# Substitutions in a nanobody directed at a DUF1870 family protein

The target was a DUF1870 family protein from Gammaproteobacteria.

Target sequence: MSWSKLNNFELQALRKLLCLDVSEAAELIGGVTNRTWQYWEVGRNEIPCEIDYEMYGLTSLRNQLIDKSVEEVELGDLGPLRWYHMFEPKNGERKDGHIYFIDDYPACNKVHWRLHQSVLAYLFAEGGEVELDANAPLNKESYIYKWFNFLTDEQLEDAKNEEIFRQKGIID

Starting nanobody, numbered sequentially along the chain: EVQLVESGGGLVQTGDSLRLSCAASGSLYDFNTMAWFRQAPGKQRELVARVIVGSPAQYADFAKVRFTISRDTAKQTVYLQMSSLRPEDTAVYYCAVSDVDGSYWGQGTQVTVSS

The predicted pose of the binder on its target:
């Protein structure tokens, strides 16, 4: 079976599905200027295979997160899910590619934050059993919350969570 | 931090087989996706093979008969088995993997196929 490379319309569609602005996709996925990314989406320049692979990987991760979260809905009520706001840290470090704080998470990968929004939008739009609420209590038992803290089910079961949290900067 | 190191490249003759390895170190998570790319002199980088864990591998047309992507999960190593090599397979071969935290790319290993 041959490889089917993304065309310009498919690249744009996947970017929007992942809740990324053009500037975010250009900087964080492409490592390129907005103009360069825009030329890919309008079909003026050929999309590099690296970009095709990165979008494929993010889309695959999105599908896995959805599948696991739907599994939880089917086994029980998830309750309202926290719709996070991104804000810059007060008097903290600020870099190109910015590190942001979310209320209960001292550091944030912006691509993961956008992917989190994309998954929550799916759960809301497709299920109708899931509410989104900026003030909801954190549902720390949900797969999507645990993933947003950079852990998988298997790794959570391995009793190594403290070291992973330390490496990710969640605890000292 | 995950680091990828490719090995197994070298100079071989037309018709030979070669197995490339891509060893990951520092990985805390299982990989979701794995891939091999290549870049021949004067050409754009192109995909050779990719796989999402749990799904069949996908191959470029030139590779789907002669090349096989595989892995050893115990060693966190990705392989590309190449057979019936041809001079047009001459390239730098790169591996890439992704996990729940991000994507990682290797530095490449040279494969040269002589007539």
């Amino acid at each position: 079976m041959s490889w089917s490379k993304l065309n310009n319309f498919e690249l744009q569609a996947l970017r929007k599905l992942l809740c990324l602005d053009v500037s975010e996709a250009a900087e964080l996925i492409g490592g390129v200027t907005n103009r360069t990314w825009q030329y890919w989406e309008v079909g003026r320049n050929e999309i590099p295979c690296e970009i095709d692979y990165e979008m494929y990987g993010l889309t695959s991760l999105r599908n896995q997160l959805i599948d696991k979260s739907v599994e939880e809905v089917e086994l029980g009520d998830l309750g309202p899910l926290r719709w996070y706001h991104m804000f810059e840290p007060k008097n903290g470090e600020r870099k190109d590619g910015h590190i942001y704080f979310i209320d209960d998470y001292p550091a944030c990968n912006k691509v993961h934050w956008r992917l989190h929004q994309s998954v929550l939008a799916y759960l809301f739009a497709e299920g109708g059993e899931v509410e989104l609420d900026a003030n909801a209590p954190l549902n720390k038992e949900s797969y999507i919350y645990k993933w947003f803290n950079f852990l998988t089910d298997e790794q959570l079961e391995d009793a190594k969570n403290e070291e992973i949290f330390r490496q990710k900067g969640i605890i000292d | 931090e995950v680091q990828l190191v490719e090995s197994g490249g070298g100079l071989v003759q037309t018709g030979d087989s070669l197995r490339l390895s891509c060893a990951a170190s520092g990985s805390l998570y299982d990989f979701n996706t794995m891939a091999w790319f290549r870049q021949a002199p004067g050409k754009q980088r192109e995909l050779v093979a990719r796989v999402i864990v749990g799904s069949p591998a996908q191959y470029a047309d030139f590779a789907k008969v002669r090349f096989t992507i595989s892995r050893d999960t115990a060693k966190q190593t990705v392989y590309l088995q190449m057979s019936s090599l041809r001079p047009e397979d001459t390239a730098v071969y790169y591996c890439a993997v992704s996990d729940v935290d991000g994507s990682y790319w290797g530095q490449g290993t040279q494969v040269t196929v002589s007539s």

All structures and binding effects described here were computed rather than measured.

## 1. S98A

S98A, in CDR3, underperformed the starting design in silico by a wide margin. Ser98 had only grazed target Tyr53, yet with alanine the nanobody could not be placed reliably. That faint contact did not explain so large a loss.

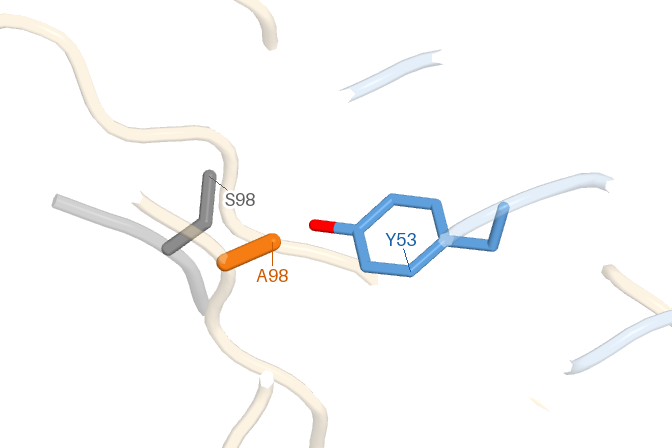
S98A near target Tyr53, overlaid on the earlier pose, with the old side chain gray, the new one orange and the target blue. These views use one predicted model apiece and draw its polar contacts as dashes; only those that persist from model to model count as bonds in the text.

## 2. L28T and R50W

L28T in CDR1 and R50W in CDR2 together performed about level with the running best and were not kept. Thr28 lost the backbone hydrogen bond that Leu28 had made to target Gln155. Trp50 retained the arginine's packing against target Trp3 and Tyr56 and added Tyr53. The pose shifted, so gains and losses may have cancelled.

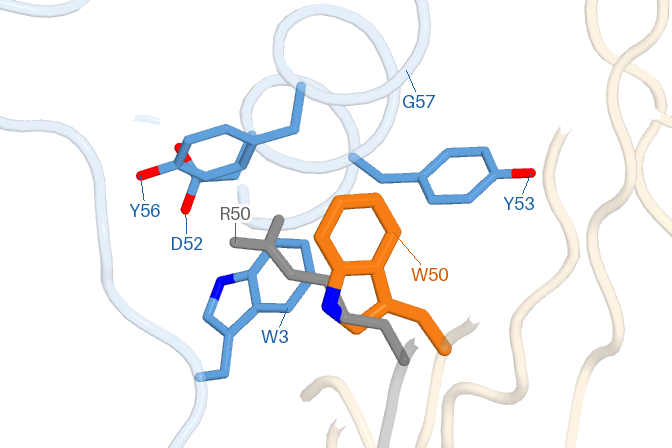
R50W among target Trp3, Asp52, Tyr53 and Tyr56.

## 3. D30H

The CDR1 substitution D30H severely underperformed in silico. Asp30 had no stable contact with the target, but the histidine variant yielded no dependable pose. The contacts offered no explanation.

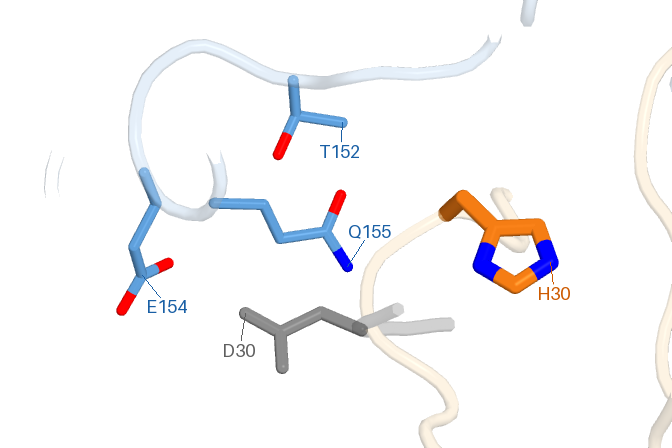
D30H overlaid on the earlier pose, near target Thr152, Glu154 and Gln155.

## 4. D30E and R50E

Combining D30E with R50E gave a variant that greatly underperformed the running best, with no reliable placement. Arg50 had rested against target Trp3 and Tyr56. A glutamate there might be repelled by nearby target Asp52, although its effect could not be separated from that of D30E.

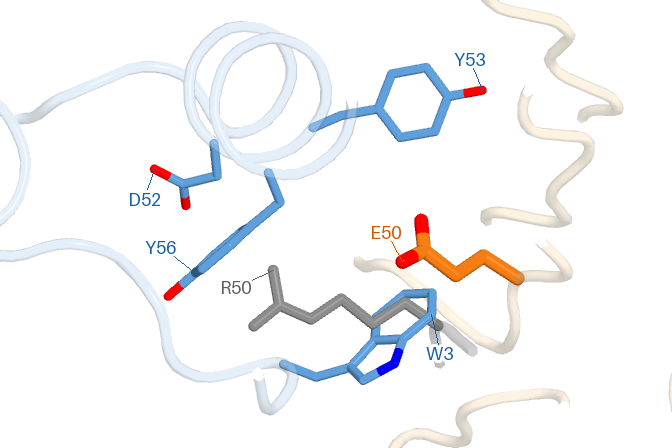
R50E with target Trp3, Asp52, Tyr53 and Tyr56.

## 5. Y59R

With Y59R in CDR2, the nanobody underperformed in silico. Tyr59 had lightly brushed target Met1, Ser2 and Trp3, whereas the arginine variant's pose was uncertain. A flexible, charged side chain may have supported this stretch of the binder less well than the ring.

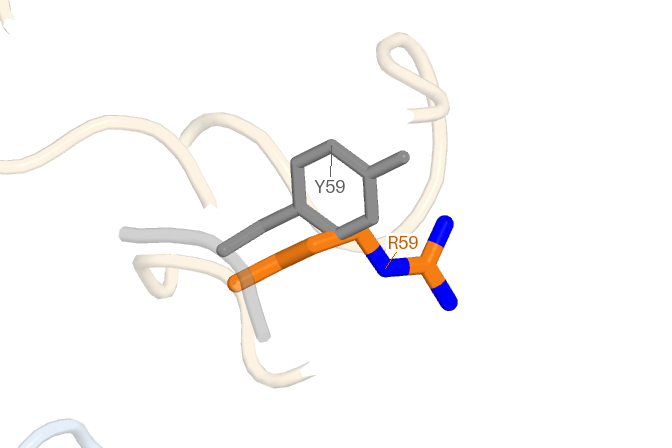
Y59R, with no target residue close enough to be drawn.

## 6. N32L

N32L, in CDR1, underperformed the running best. Asn32 had made marginal contact with target Leu61 and Gln64, and leucine left the complex poorly defined. Losing an amide capable of hydrogen bonding was one possible cause.

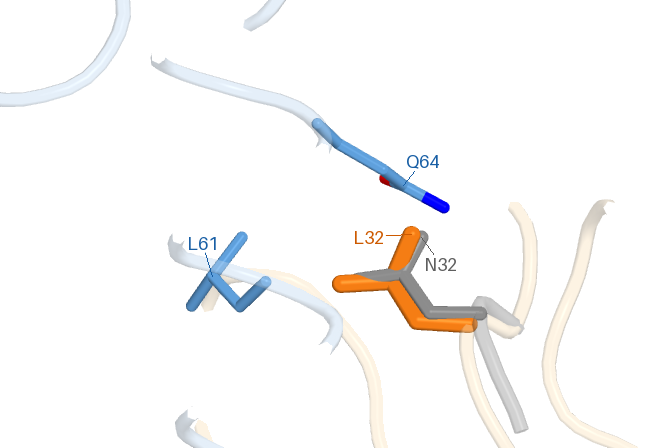
N32L beside target Leu61 and Gln64.

## 7. S98Y and V100I

The CDR3 pair S98Y and V100I outperformed the starting design in silico and became the running best. Where serine had scarcely reached the target, Tyr98 lay against target Tyr53, Glu54, Gly57 and Leu58 and made a backbone hydrogen bond to Tyr53. Glycine leaves room on a helix surface, which the ring plausibly filled.

Ile100 made only light contacts, losing the valine's backbone hydrogen bond to target His112 and its packing on Trp147. Binder Arg50 also lost its packing on target Trp3. The contacts suggested Tyr98 as the source of the gain, but neither substitution was tested alone.

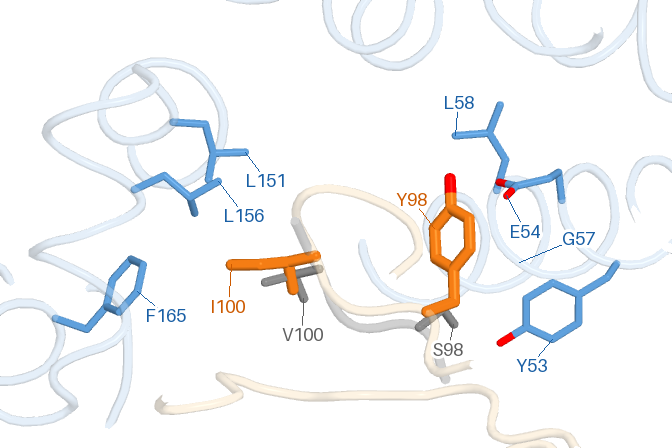
S98Y and V100I with target Tyr53, Glu54, Gly57, Leu58 and Leu151.

## 8. R50N and S103D

A variant carrying R50N in CDR2 and S103D in CDR3 underperformed heavily and had no trustworthy pose. In the running best, Arg50 formed a salt bridge with target Asp52 and packed against Tyr56, while binder Ser103 hydrogen-bonded to target Glu54. Removing a positive charge and adding a negative one probably suited this acidic helix poorly.

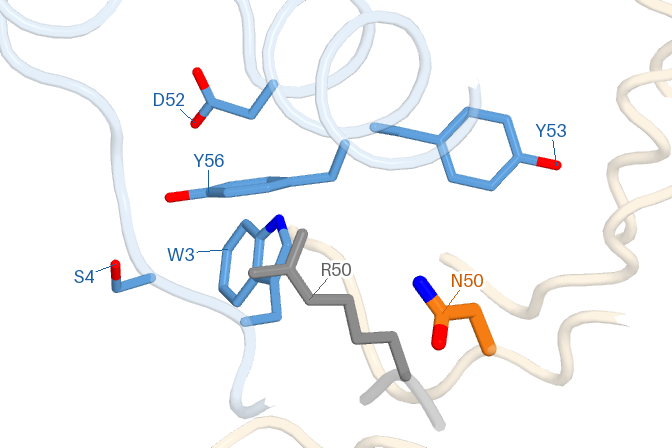
R50N near target Trp3, Asp52, Tyr53 and Tyr56.

## 9. T33L

T33L, in CDR1, outperformed the running best in silico by a large margin and was carried forward. Thr33 had engaged only target Tyr53, through packing and a backbone hydrogen bond. Leu33 gave up that bond but spanned target Tyr53, Tyr56 and Gly57, and binder Arg50 regained its contact with target Trp3. The longer, nonpolar side chain likely fitted the space between the two tyrosines more fully.

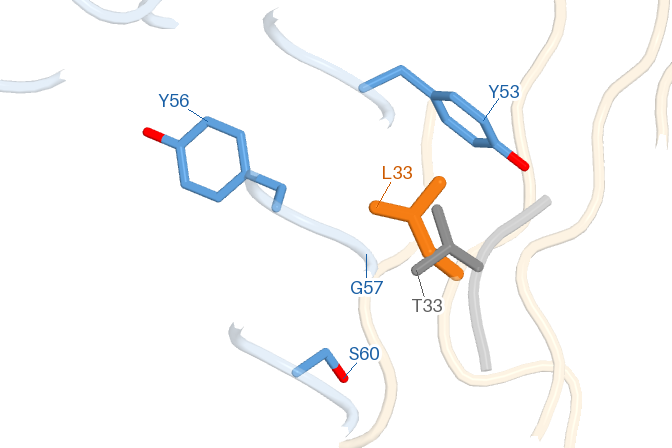
T33L facing target Tyr53, Tyr56, Gly57 and Ser60.

## 10. R50M and Y98V

Together, R50M and Y98V underperformed by a wide margin. Met50 still met target Trp3 and Tyr56 but could not form the salt bridge with Asp52. Val98 lost the tyrosine's packing on target Glu54 and its backbone hydrogen bond to Tyr53. The pose moved, and binder Tyr59 lost its backbone pairing with target Met1 and Trp3. Either substitution, or both, could have been responsible.

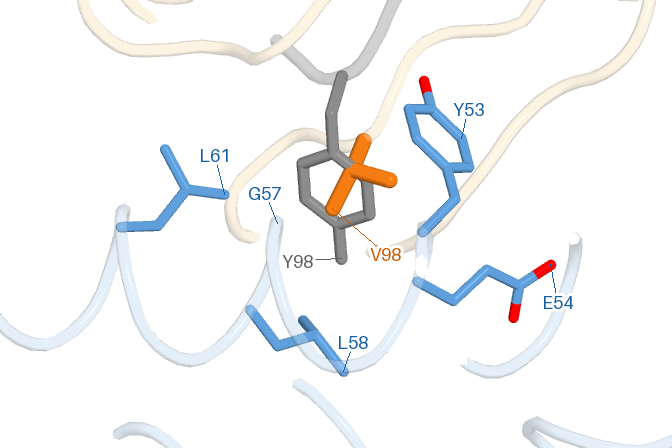
Y98V with target Tyr53, Glu54, Gly57 and Leu58.

## 11. N32Q and Q58V

N32Q in CDR1 with Q58V in CDR2 roughly matched the running best, which was retained. Asn32 had hydrogen-bonded to target Ser60 and Gln64 and packed against Leu61, whereas Gln32 only leaned on target Gln64. Binder position 58 traded target Met1 and Trp3 for Ser4.

The binder's Arg50 salt bridge and Tyr59 backbone pairing disappeared. New hydrogen bonds, from Asp30 to target Gln64 and from Arg50 to the backbone of target Trp3, may have compensated.

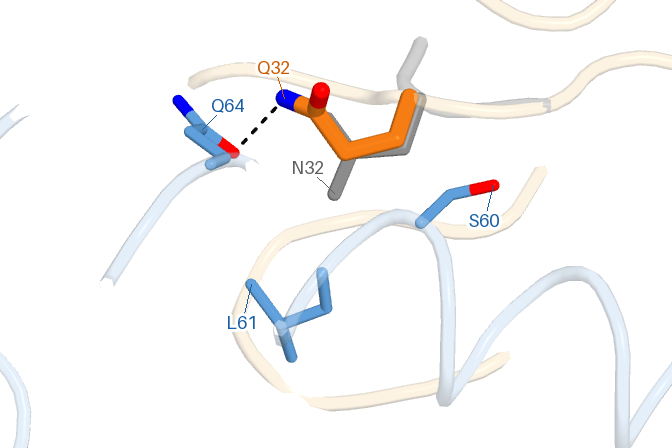
N32Q beside target Ser60, Leu61 and Gln64.

## 12. V53R and D99L

The variant with V53R in CDR2 and D99L in CDR3 outperformed the running best in silico and replaced it. Binder Val53 had only skimmed target Ser60, while the longer arginine packed against target Gln64. Binder position 99 stayed in faint contact with target Leu61, and binder Asn32 gained hydrogen bonds to target Ser60 and the Leu61 backbone. The benefit could have come from these contacts or from removing a charge beside a nonpolar residue.

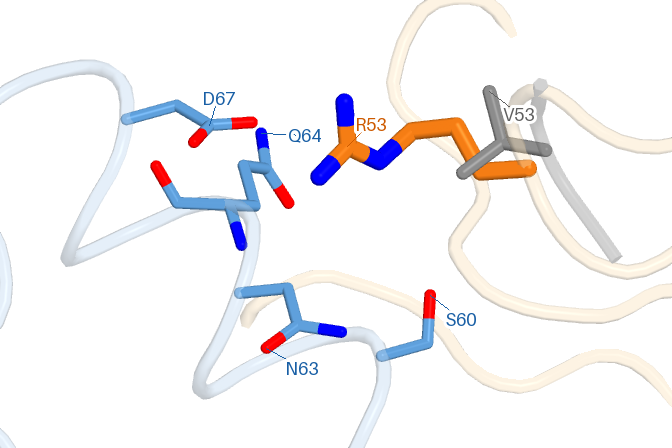
V53R near target Ser60, Asn63, Gln64 and Asp67.

## 13. D30K

In silico, D30K underperformed the running best. Asp30 had been in slight contact with target Gln64, and Lys30 found no lasting partner. Binder Asn32 lost its newly gained hydrogen bonds, suggesting that position 30 acted indirectly, through the shape of CDR1.

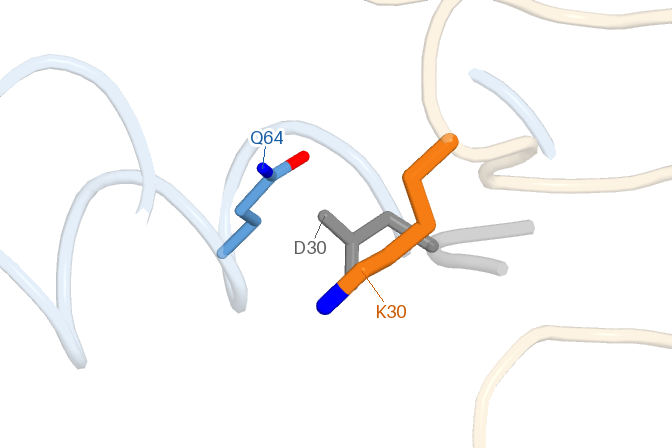
D30K with target Gln64.

## 14. Y98W

Enlarging the ring with Y98W produced a variant that underperformed. Trp98 covered the same target residues as tyrosine and hydrogen-bonded to target Glu54, but the backbone hydrogen bond to target Tyr53 was lost. So was the bond from binder Asn32 to the backbone of target Leu61. The bulkier indole may have disturbed the fit along the helix.

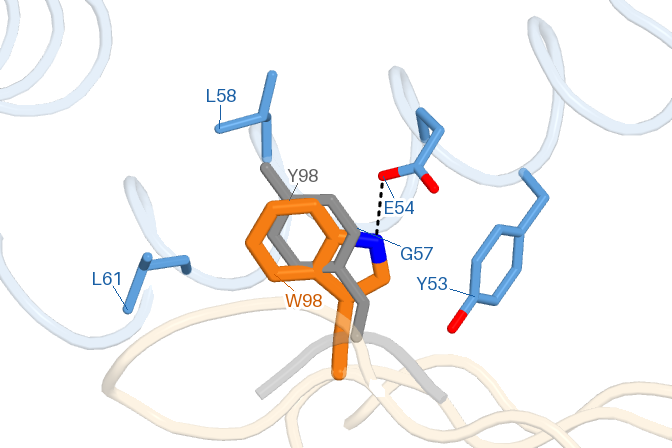
Y98W against target Tyr53, Glu54, Gly57 and Leu58.

## 15. A57P and I100V

Performance was essentially unchanged by A57P in CDR2 with the reversion I100V, and neither was adopted. Pro57, like alanine, only brushed target Met1. Val100 kept the packing and backbone hydrogen bond that Ile100 by then made with target Trp147, although binder Asp101 lost its packing on target Leu151. Either branched side chain appeared adequate.

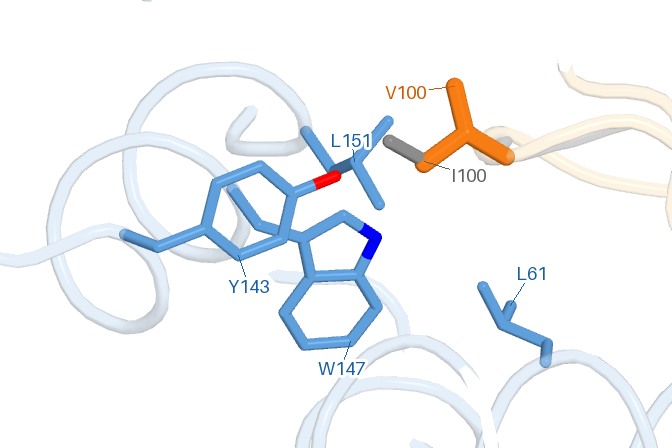
I100V among target Leu61, Tyr143, Trp147 and Leu151.

## Final design and the target's preferences

Variant 12 was the overall best, carrying T33L, V53R, S98Y, D99L and V100I. It far outperformed the starting design in silico, and its interface was predicted with confidence.

Final sequence: EVQLVESGGGLVQTGDSLRLSCAASGSLYDFNLMAWFRQAPGKQRELVARVIRGSPAQYADFAKVRFTISRDTAKQTVYLQMSSLRPEDTAVYYCAVYLIDGSYWGQGTQVTVSS

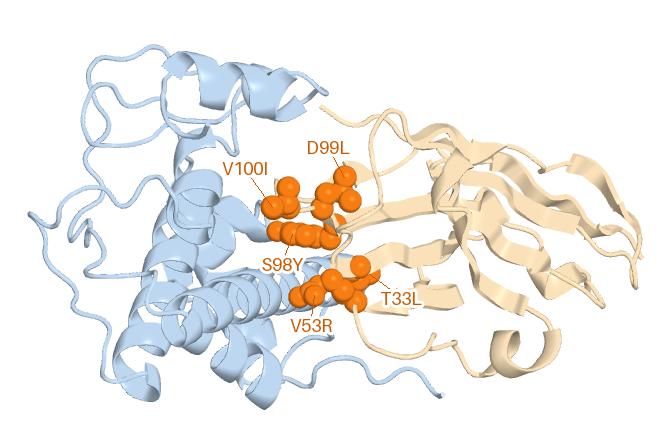
The final complex, with the target pale blue, the binder pale orange and side chains that differ from the start as orange spheres.

The predictions favored nonpolar coverage of the target helix around Tyr53, Tyr56 and Gly57. On the binder, this meant leucine at 33, the clearest single gain, and tyrosine rather than tryptophan at 98. Framework Phe37 and Trp105 also packed against target Tyr53, though neither was varied. Isoleucine or valine at binder position 100 served against target Trp147.

Around this core, the favored design paired binder Arg45 and Arg50 with target Glu50 and Asp52, respectively, and binder Ser103 with target Glu54. Binder Asn32 hydrogen-bonded to target Ser60, Leu61 and Gln64, binder Arg53 reached target Gln64, and the backbone of binder Tyr59 paired with the target's N-terminus.

The predictions disfavored replacing binder Asp30 despite its sparse contacts, as well as leucine at 32, arginine at 59 and alanine at 98. Glutamate, asparagine or methionine at 50, valine at 98 and aspartate at 103 also fared poorly, but were tested only alongside another substitution.